# Minibinder design against obscurin-like protein 1

The target was human obscurin-like protein 1.

Target sequence: GSSMKASSGDQGSPPCFLRRPRPVRVVSGAEAELKCVVLGEPPPVVVWEKGGQQLAASERLSFPADGAEHGLLLTAALPTDAGVYVCRARNAAGEAYAAAAVTVLEPPA

Starting binder sequence: MSELERKLEEILEGFRAKLREIRKLKREGDPKYRKIFKSVRKRHMKALLRLLHKFFAEKGEDEESVEIANEFLEKFEREVRKFLSD

Co-folded model of the target and the binder:
């Protein structure tokens, strides 16, 4: 039998968004950036998804990070970049999610 | 749209109900609560995300739908924090 007093067997704390990403509206061709601040022990791994697919860095898309601050950066937004982006934070204690829309506006005719 | 919000609220309330059951185990010192909590959280979060993805597919990618998604994701996360900080 196990002891009456169990140690807290699960380490750390699940990810928690101290700051969730906010919606961004940009004119086509402009830079768009989503930022969040995520806490957790151990520090969570953060990825970004769109349409249920994890996004990969490219010439136009990067994921800057500084400590607990995580971002998604589009250097020149195209209309096809518009949509809902999901930030997924994960560590051994759990997962957390946040969503933000990027709207890409056409310039006036 | 209110139907999807009702379904999301139903998931959150089910999670809250399960957390109340698990809290009893936690207060009793029963170590099984950790495994049960992880399972319950994963199942409810998966259900929540599935409904949100369906919602985005049906209503598109506007700010209103994102705000609703973040409200429910934040409420879920808050419940987890309350349970763990108990």
């Amino acid at each position: 039998g196990s002891s009456m007093k169990a140690s807290s067997g699960d380490q750390g704390s699940p990810p928690c968004f101290l700051r969730r990403p906010r919606p961004v509206r940009v004119v086509s061709g402009a830079e768009a950036e989503l930022k969040c601040v995520v806490l957790g022990e151990p520090p969570p791994v953060v990825v970004w998804e769109k349409g249920g697919q994890q996004l990969a860095a490219s010439e136009r898309l990067s994921f800057p990070a500084d400590g607990a601050e995580h971002g998604l950066l589009l250097t020149a937004a195209l209309p096809t970049d518009a949509g809902v982006y999901v930030c997924r934070a994960r560590n051994a204690a759990g997962e957390a999610y946040a969503a933000a829309a990027v709207t890409v506006l056409e310039p006036p005719a | 749209m209110s139907e999807l919000e009702r379904k999301l609220e139903e998931i959150l309330e089910g999670f809250r109900a399960k957390l109340r059951e698990i809290r009893k185990l936690k207060r009793e010192g029963d170590p099984k609560y950790r495994k049960i909590f992880k399972s319950v959280r994963k199942r409810h979060m998966k259900a929540l995300l599935r409904l949100l993805h369906k919602f985005f597919a049906e209503k598109g990618e506007d700010e209103e739908s994102v705000e609703i998604a973040n409200e429910f994701l934040e409420k879920f996360e808050r419940e987890v924090r309350k349970f763990l900080s108990d």

All structures here were computed, and every statement about binding is a prediction from a modeled interface rather than a measurement.

1. Variant E63K was predicted to lower affinity relative to the starting design. In helix 3 of the binder, E63 had rested against the target's P23 and R25 and formed a salt bridge with R25. The lysine variant could not be placed reliably on the target. Reversing the charge next to an arginine probably turned attraction into repulsion. The starting design remained the running best.

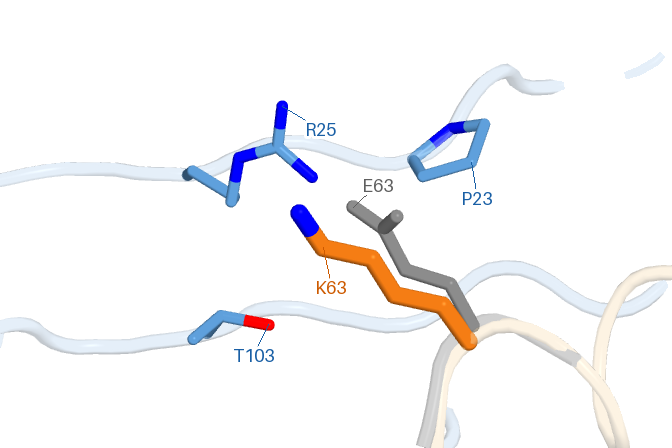
E63K near the target's P23, R25 and T103, overlaid on the earlier design's pose, with the old side chain gray, the new one orange and target residues blue. Here and below, any dashes link polar atoms that lie close in one sampled model; the discussion ignores those that don't recur across predictions.

2. The predicted affinity conferred by L73F with D86E exceeded that of the running best. L73, in helix 3, had lain against the target's strand residues Y97 and A98, and phenylalanine kept both while also reaching the target's V86. The binder's terminal residue 86 made no lasting contact in either form. Elsewhere, the binder's E77 gained a hydrogen bond to the backbone of target Y97 and lost its salt bridge with target R20, while binder V66 left target A101. Fuller coverage of a hydrophobic patch by the ring is the likeliest explanation, although the replacements were not separated. Both were carried forward.

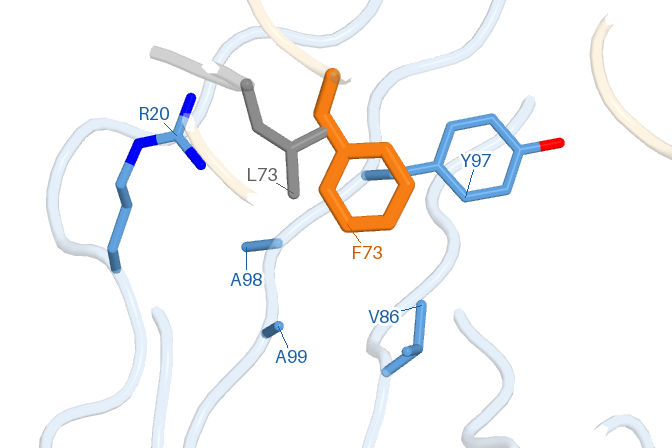
L73F with the target's R20, V86, Y97, A98 and A99.

3. For E61K with F73L, the computed result was much weaker binding. The binder's loop residue E61 had touched the target's G83, and F73 had covered the target's V86, Y97 and A98. The variant had no dependable pose. Returning to leucine presumably gave up the ring's extra reach, but the starting design had docked with leucine there, so the charge reversal may also have contributed. Neither replacement was kept.

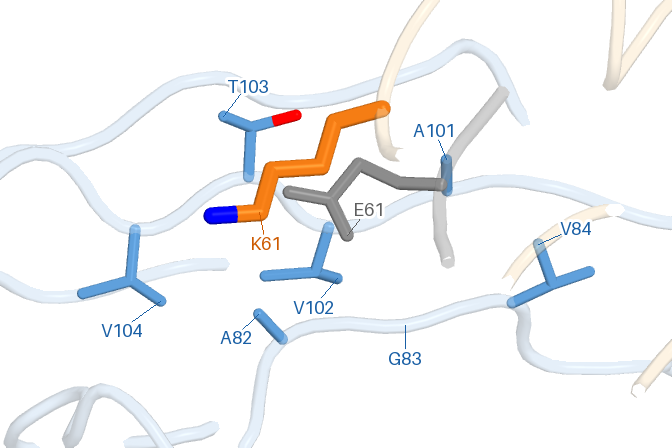
E61K with the target's A82, G83, V84 and A101 to V104.

4. Introducing E74A produced essentially no shift in predicted binding. E74, in helix 3, had formed a salt bridge with R20 in a target loop, whereas alanine made no steady contact. The pair therefore seemed to add little in this design, perhaps because exposed charges are nearly as well satisfied by water as by each other. The running best kept its glutamate.

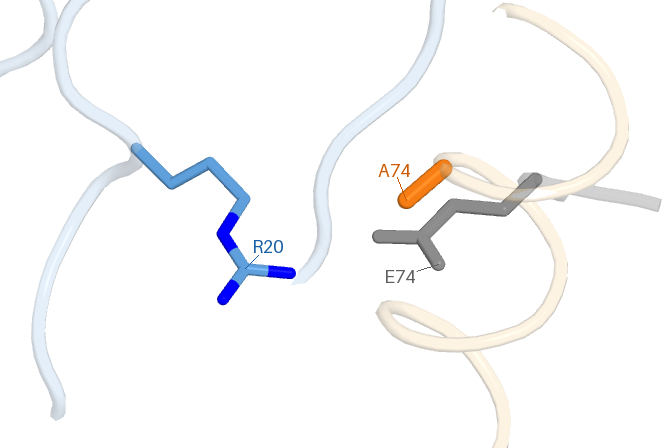
E74A with the target's R20.

5. Following R41E, F73L and E77K, the modeled complex showed severely impaired binding. R41, in helix 2 of the binder, had formed a salt bridge with the target's E95. In helix 3, F73 had covered the hydrophobic patch, and E77 had touched target A96 and hydrogen-bonded to the backbone of target Y97. No reliable arrangement emerged for the variant. It plausibly set an acid against E95 and a base near the target's R20 while also removing the ring, but the three effects could not be disentangled. All were discarded.

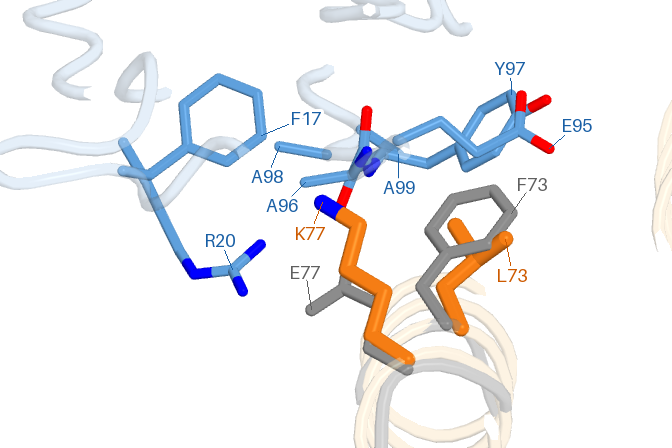
F73L and E77K, overlaid on the earlier design's pose, with the target's F17, R20 and E95 to A99.

6. The variant combining G60P, A69S and E77K was predicted to lower affinity sharply. The binder's loop residue G60 had only grazed the target's V84, A69 in helix 3 had no steady contact, and E77 had engaged the target's A96 and Y97. The model again failed to settle on a pose. E77K was shared with the previous variant, which cast suspicion on it, but proline could also have distorted the loop and serine could have weakened the helix. The running best was unchanged.

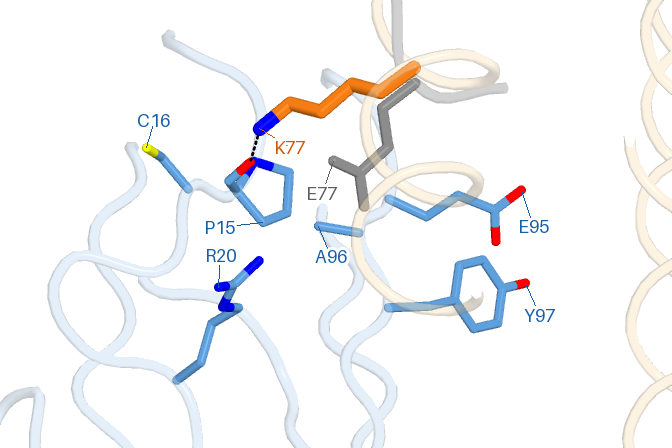
E77K with the target's P15, C16, R20, E95, A96 and Y97.

7. The predicted affinity conferred by A69E trailed that of the running best by a wide margin. The binder's A69 had made no lasting contact with the target, yet this single replacement left the complex without a trustworthy pose. Lost contacts could not explain that. Position 69 lay between the binder's interface residues V66 and F73, so a larger, charged side chain may have crowded a tight, nonpolar space. Alanine was retained.

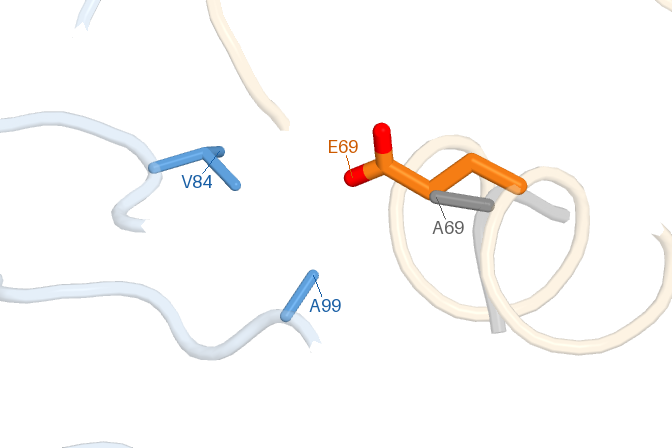
A69E, overlaid on the earlier design's pose, with the target's V84 and A99.

8. Computation for M45L, F73H and L84K together indicated far weaker binding. The binder's M45, in helix 2, and F73, in helix 3, had both pressed against the target's Y97, while L84 had no steady contact at this stage. The variant's placement was too uncertain to assign new contacts. Histidine keeps a ring but is smaller and more polar than phenylalanine, which probably suited the hydrophobic patch poorly. The other two replacements may have shared responsibility, and none was adopted.

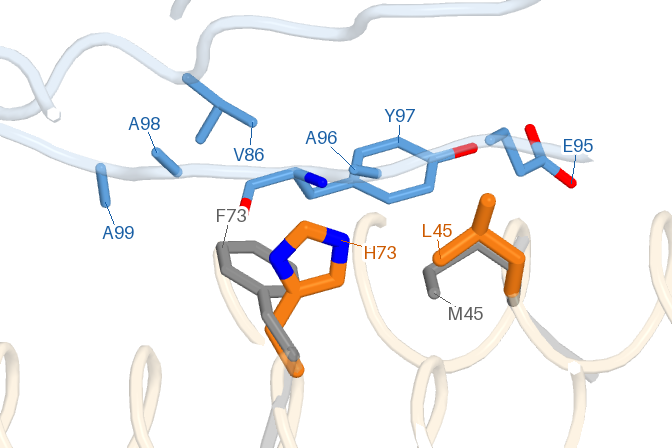
F73H and M45L, overlaid on the earlier design's pose, with the target's V86 and E95 to A99.

9. Introducing L49I and F56K, both in helix 2, brought a decline in predicted binding. Isoleucine preserved the leucine's contact with target Y97 and added target V86, and the binder's E77 regained its salt bridge with target R20. However, F56 had rested on the target's V84, and lysine made no steady contact in its place. Uncovering that valine plausibly outweighed the gains, though the beta-branched isoleucine may also have fitted the helix less well. The pair was dropped.

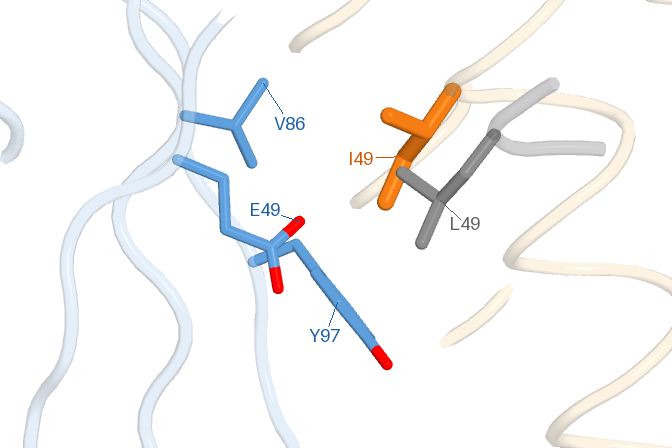
L49I with the target's E49, V86 and Y97.

10. Following H53Y, the modeled complex showed improved binding. H53, in helix 2, had lain against the target's loop residues G51 and G52 and hydrogen-bonded to their backbone. Tyrosine gave up those bonds but stayed against both glycines, reached the target's V86 and formed a hydrogen bond with the target's E49. Glycines leave the backbone open to a flat ring, and the longer side chain apparently joined that packing to a polar contact on the adjoining strand. This variant became the running best.

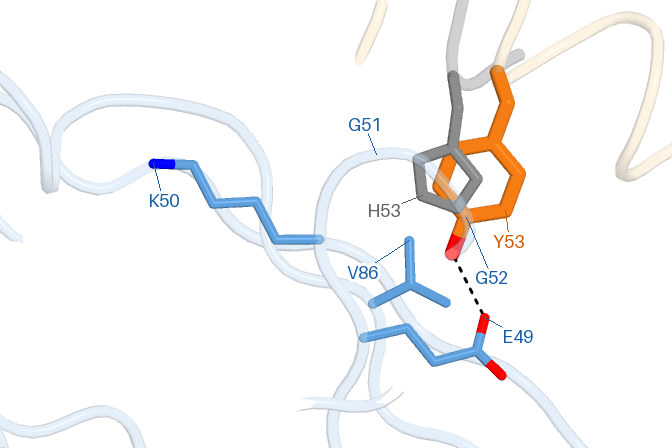
H53Y with the target's E49, K50, G51, G52 and V86.

11. Variant F15L was predicted to leave affinity about the same. Position 15, in helix 1 of the binder, had no steady target contact with either side chain. A salt bridge between binder E63 and target R25 reappeared without an evident benefit. Exchanging one hydrophobic residue for another seemed tolerable here, but it was not carried forward.

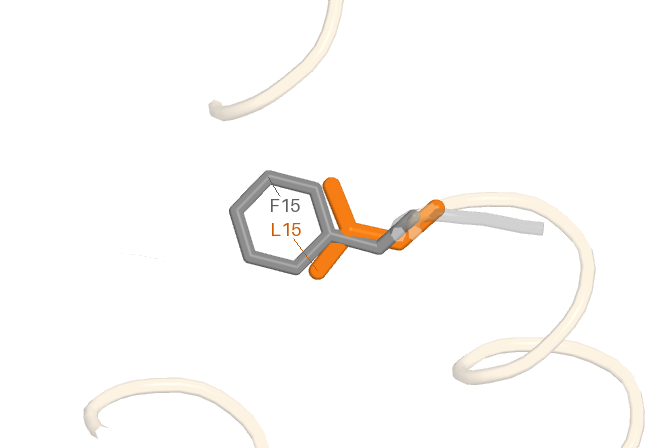
F15L, with no target residue near enough to be drawn.

12. The predicted affinity conferred by E10K, R41A and E67R exceeded that of the running best. Neither position 10 in helix 1 nor position 67 in helix 3 contacted the target steadily before or after. Alanine at 41 lost the arginine's hydrogen bond to the backbone of target A93, and the binder's E77 lost its bond to the backbone of target Y97. The contacts thus did not explain the gain, and no single replacement could be credited. All three entered the running best.

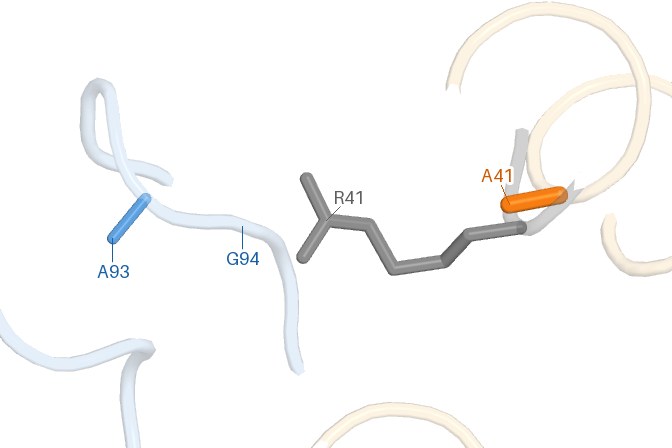
R41A with the target's A93 and G94.

13. For E21L with Y53M, computed binding was much weaker. Position 21, in helix 1, stayed out of steady contact. Methionine at 53 lost the hydrogen bond to target E49 and the packing on target G51, and merely brushed target G52 and V86. New contacts from binder E61 to target V84 and from binder R81 to target C16 did not compensate. Loss of the flat ring and its hydroxyl was the probable cause, consistent with the H53Y result, although E21L was not tested separately. Both were rejected.

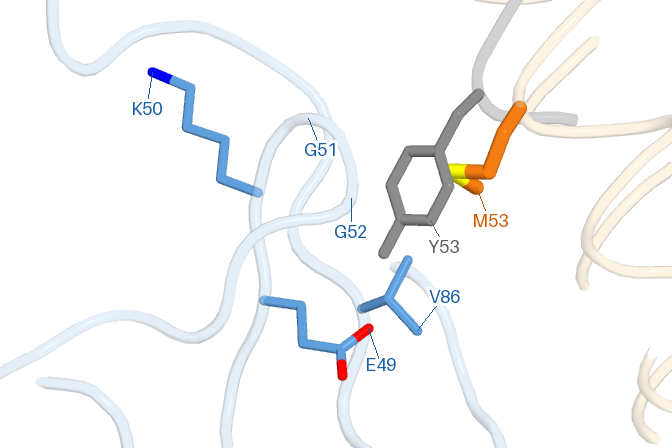
Y53M with the target's E49, K50, G51, G52 and V86.

14. Introducing E74M led to a decline in predicted binding. Methionine still lay against the target's R20 but could not form the glutamate's salt bridge. Since alanine had been tolerated in an earlier design, the missing charge was an incomplete explanation. The bridge may have mattered more by now, or a long nonpolar side chain may have been awkward beside the arginine. E74 stayed.

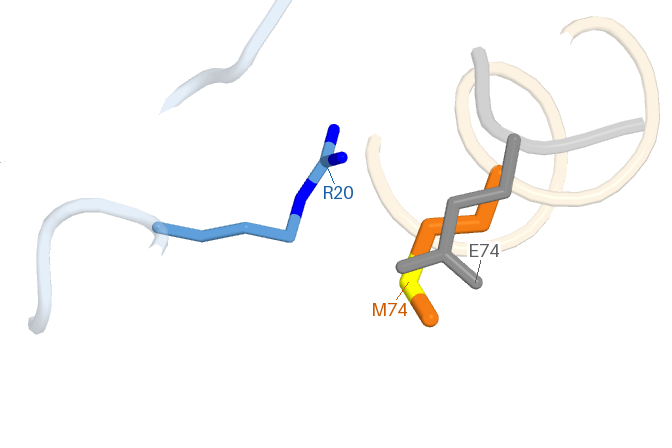
E74M with the target's R20.

15. Following L49I and E61R, the modeled complex showed impaired binding. Isoleucine touched target Y97 as leucine had, while arginine in the binder's loop contacted target A82 instead of G83. Both variants containing L49I had now fared worse, as had both with a positive residue at 61. Neither change was ever made alone, so the cause remained open. The running best was retained.

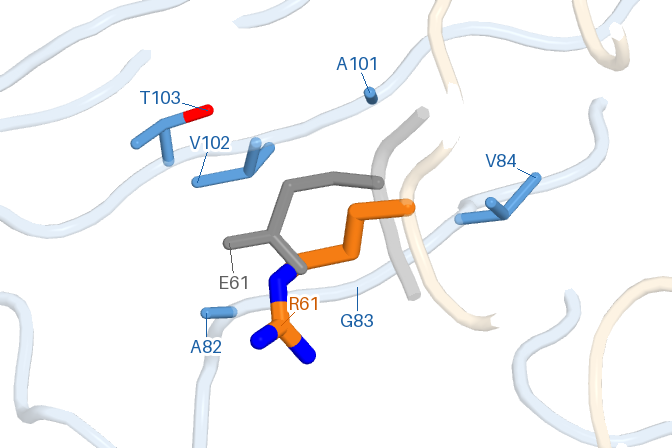
E61R with the target's A82, G83, V84 and A101 to T103.

16. Variant L48K was predicted to lower affinity greatly. Neither side chain at this helix 2 position made steady contact with the target, so the contacts offered no explanation. Leucine may have supported the binder's own helical packing, which a charge could disturb right beside its interface residue L49. The replacement was not kept.

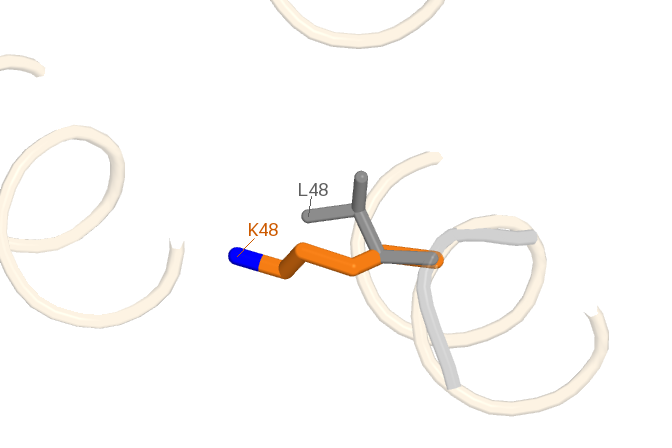
L48K, with no target residue near enough to be drawn.

The best design overall was variant 12, which carried E10K, R41A, H53Y, E67R, L73F and D86E. It was predicted to bind far better than the starting design, and its interface was modeled with confidence.

Final binder sequence: MSELERKLEKILEGFRAKLREIRKLKREGDPKYRKIFKSVAKRHMKALLRLLYKFFAEKGEDEESVRIANEFFEKFEREVRKFLSE

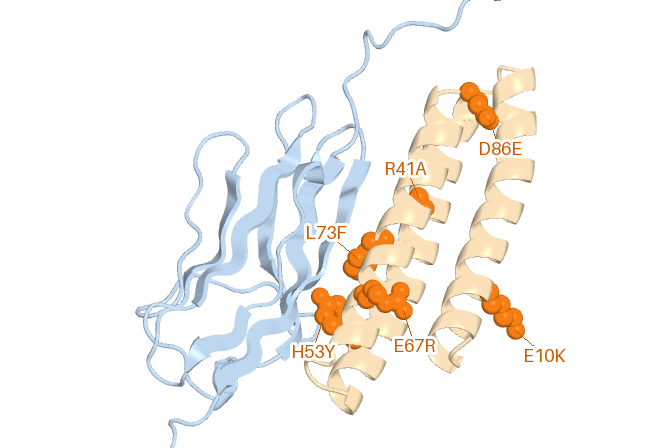
The final complex, with the target pale blue, the binder pale orange and side chains that differ from the start as orange spheres.

The predictions favored hydrophobic coverage of the target's strands by helices 2 and 3. The binder's M45, L49 and F73 gathered around target Y97, with F73 also on A98, while its F56 and V66 covered target V84. The clearest single gain came from tyrosine at binder position 53, which lay over the target's G51, G52 and V86 and hydrogen-bonded to its E49. Phenylalanine appeared preferable at 56 and 73, though that evidence came from combined replacements.

Around this core, the models favored polar and acidic partners for the target's R20. The binder's N70 hydrogen-bonded to it and to the backbone of target A99, and E74 and E77 formed salt bridges with it, although E74 had been dispensable in an earlier design. At the edges, binder E61 touched target G83 and binder L84 touched target P14.

The predictions argued against lysine at binder position 63 and, less directly, positive residues at 61 and 77, isoleucine at 49 and removal of the aromatic rings. They also disfavored methionine at 74, glutamate at 69 and lysine at 48. The last two positions had no steady target contact, yet the models strongly preferred their original nonpolar residues, alanine and leucine.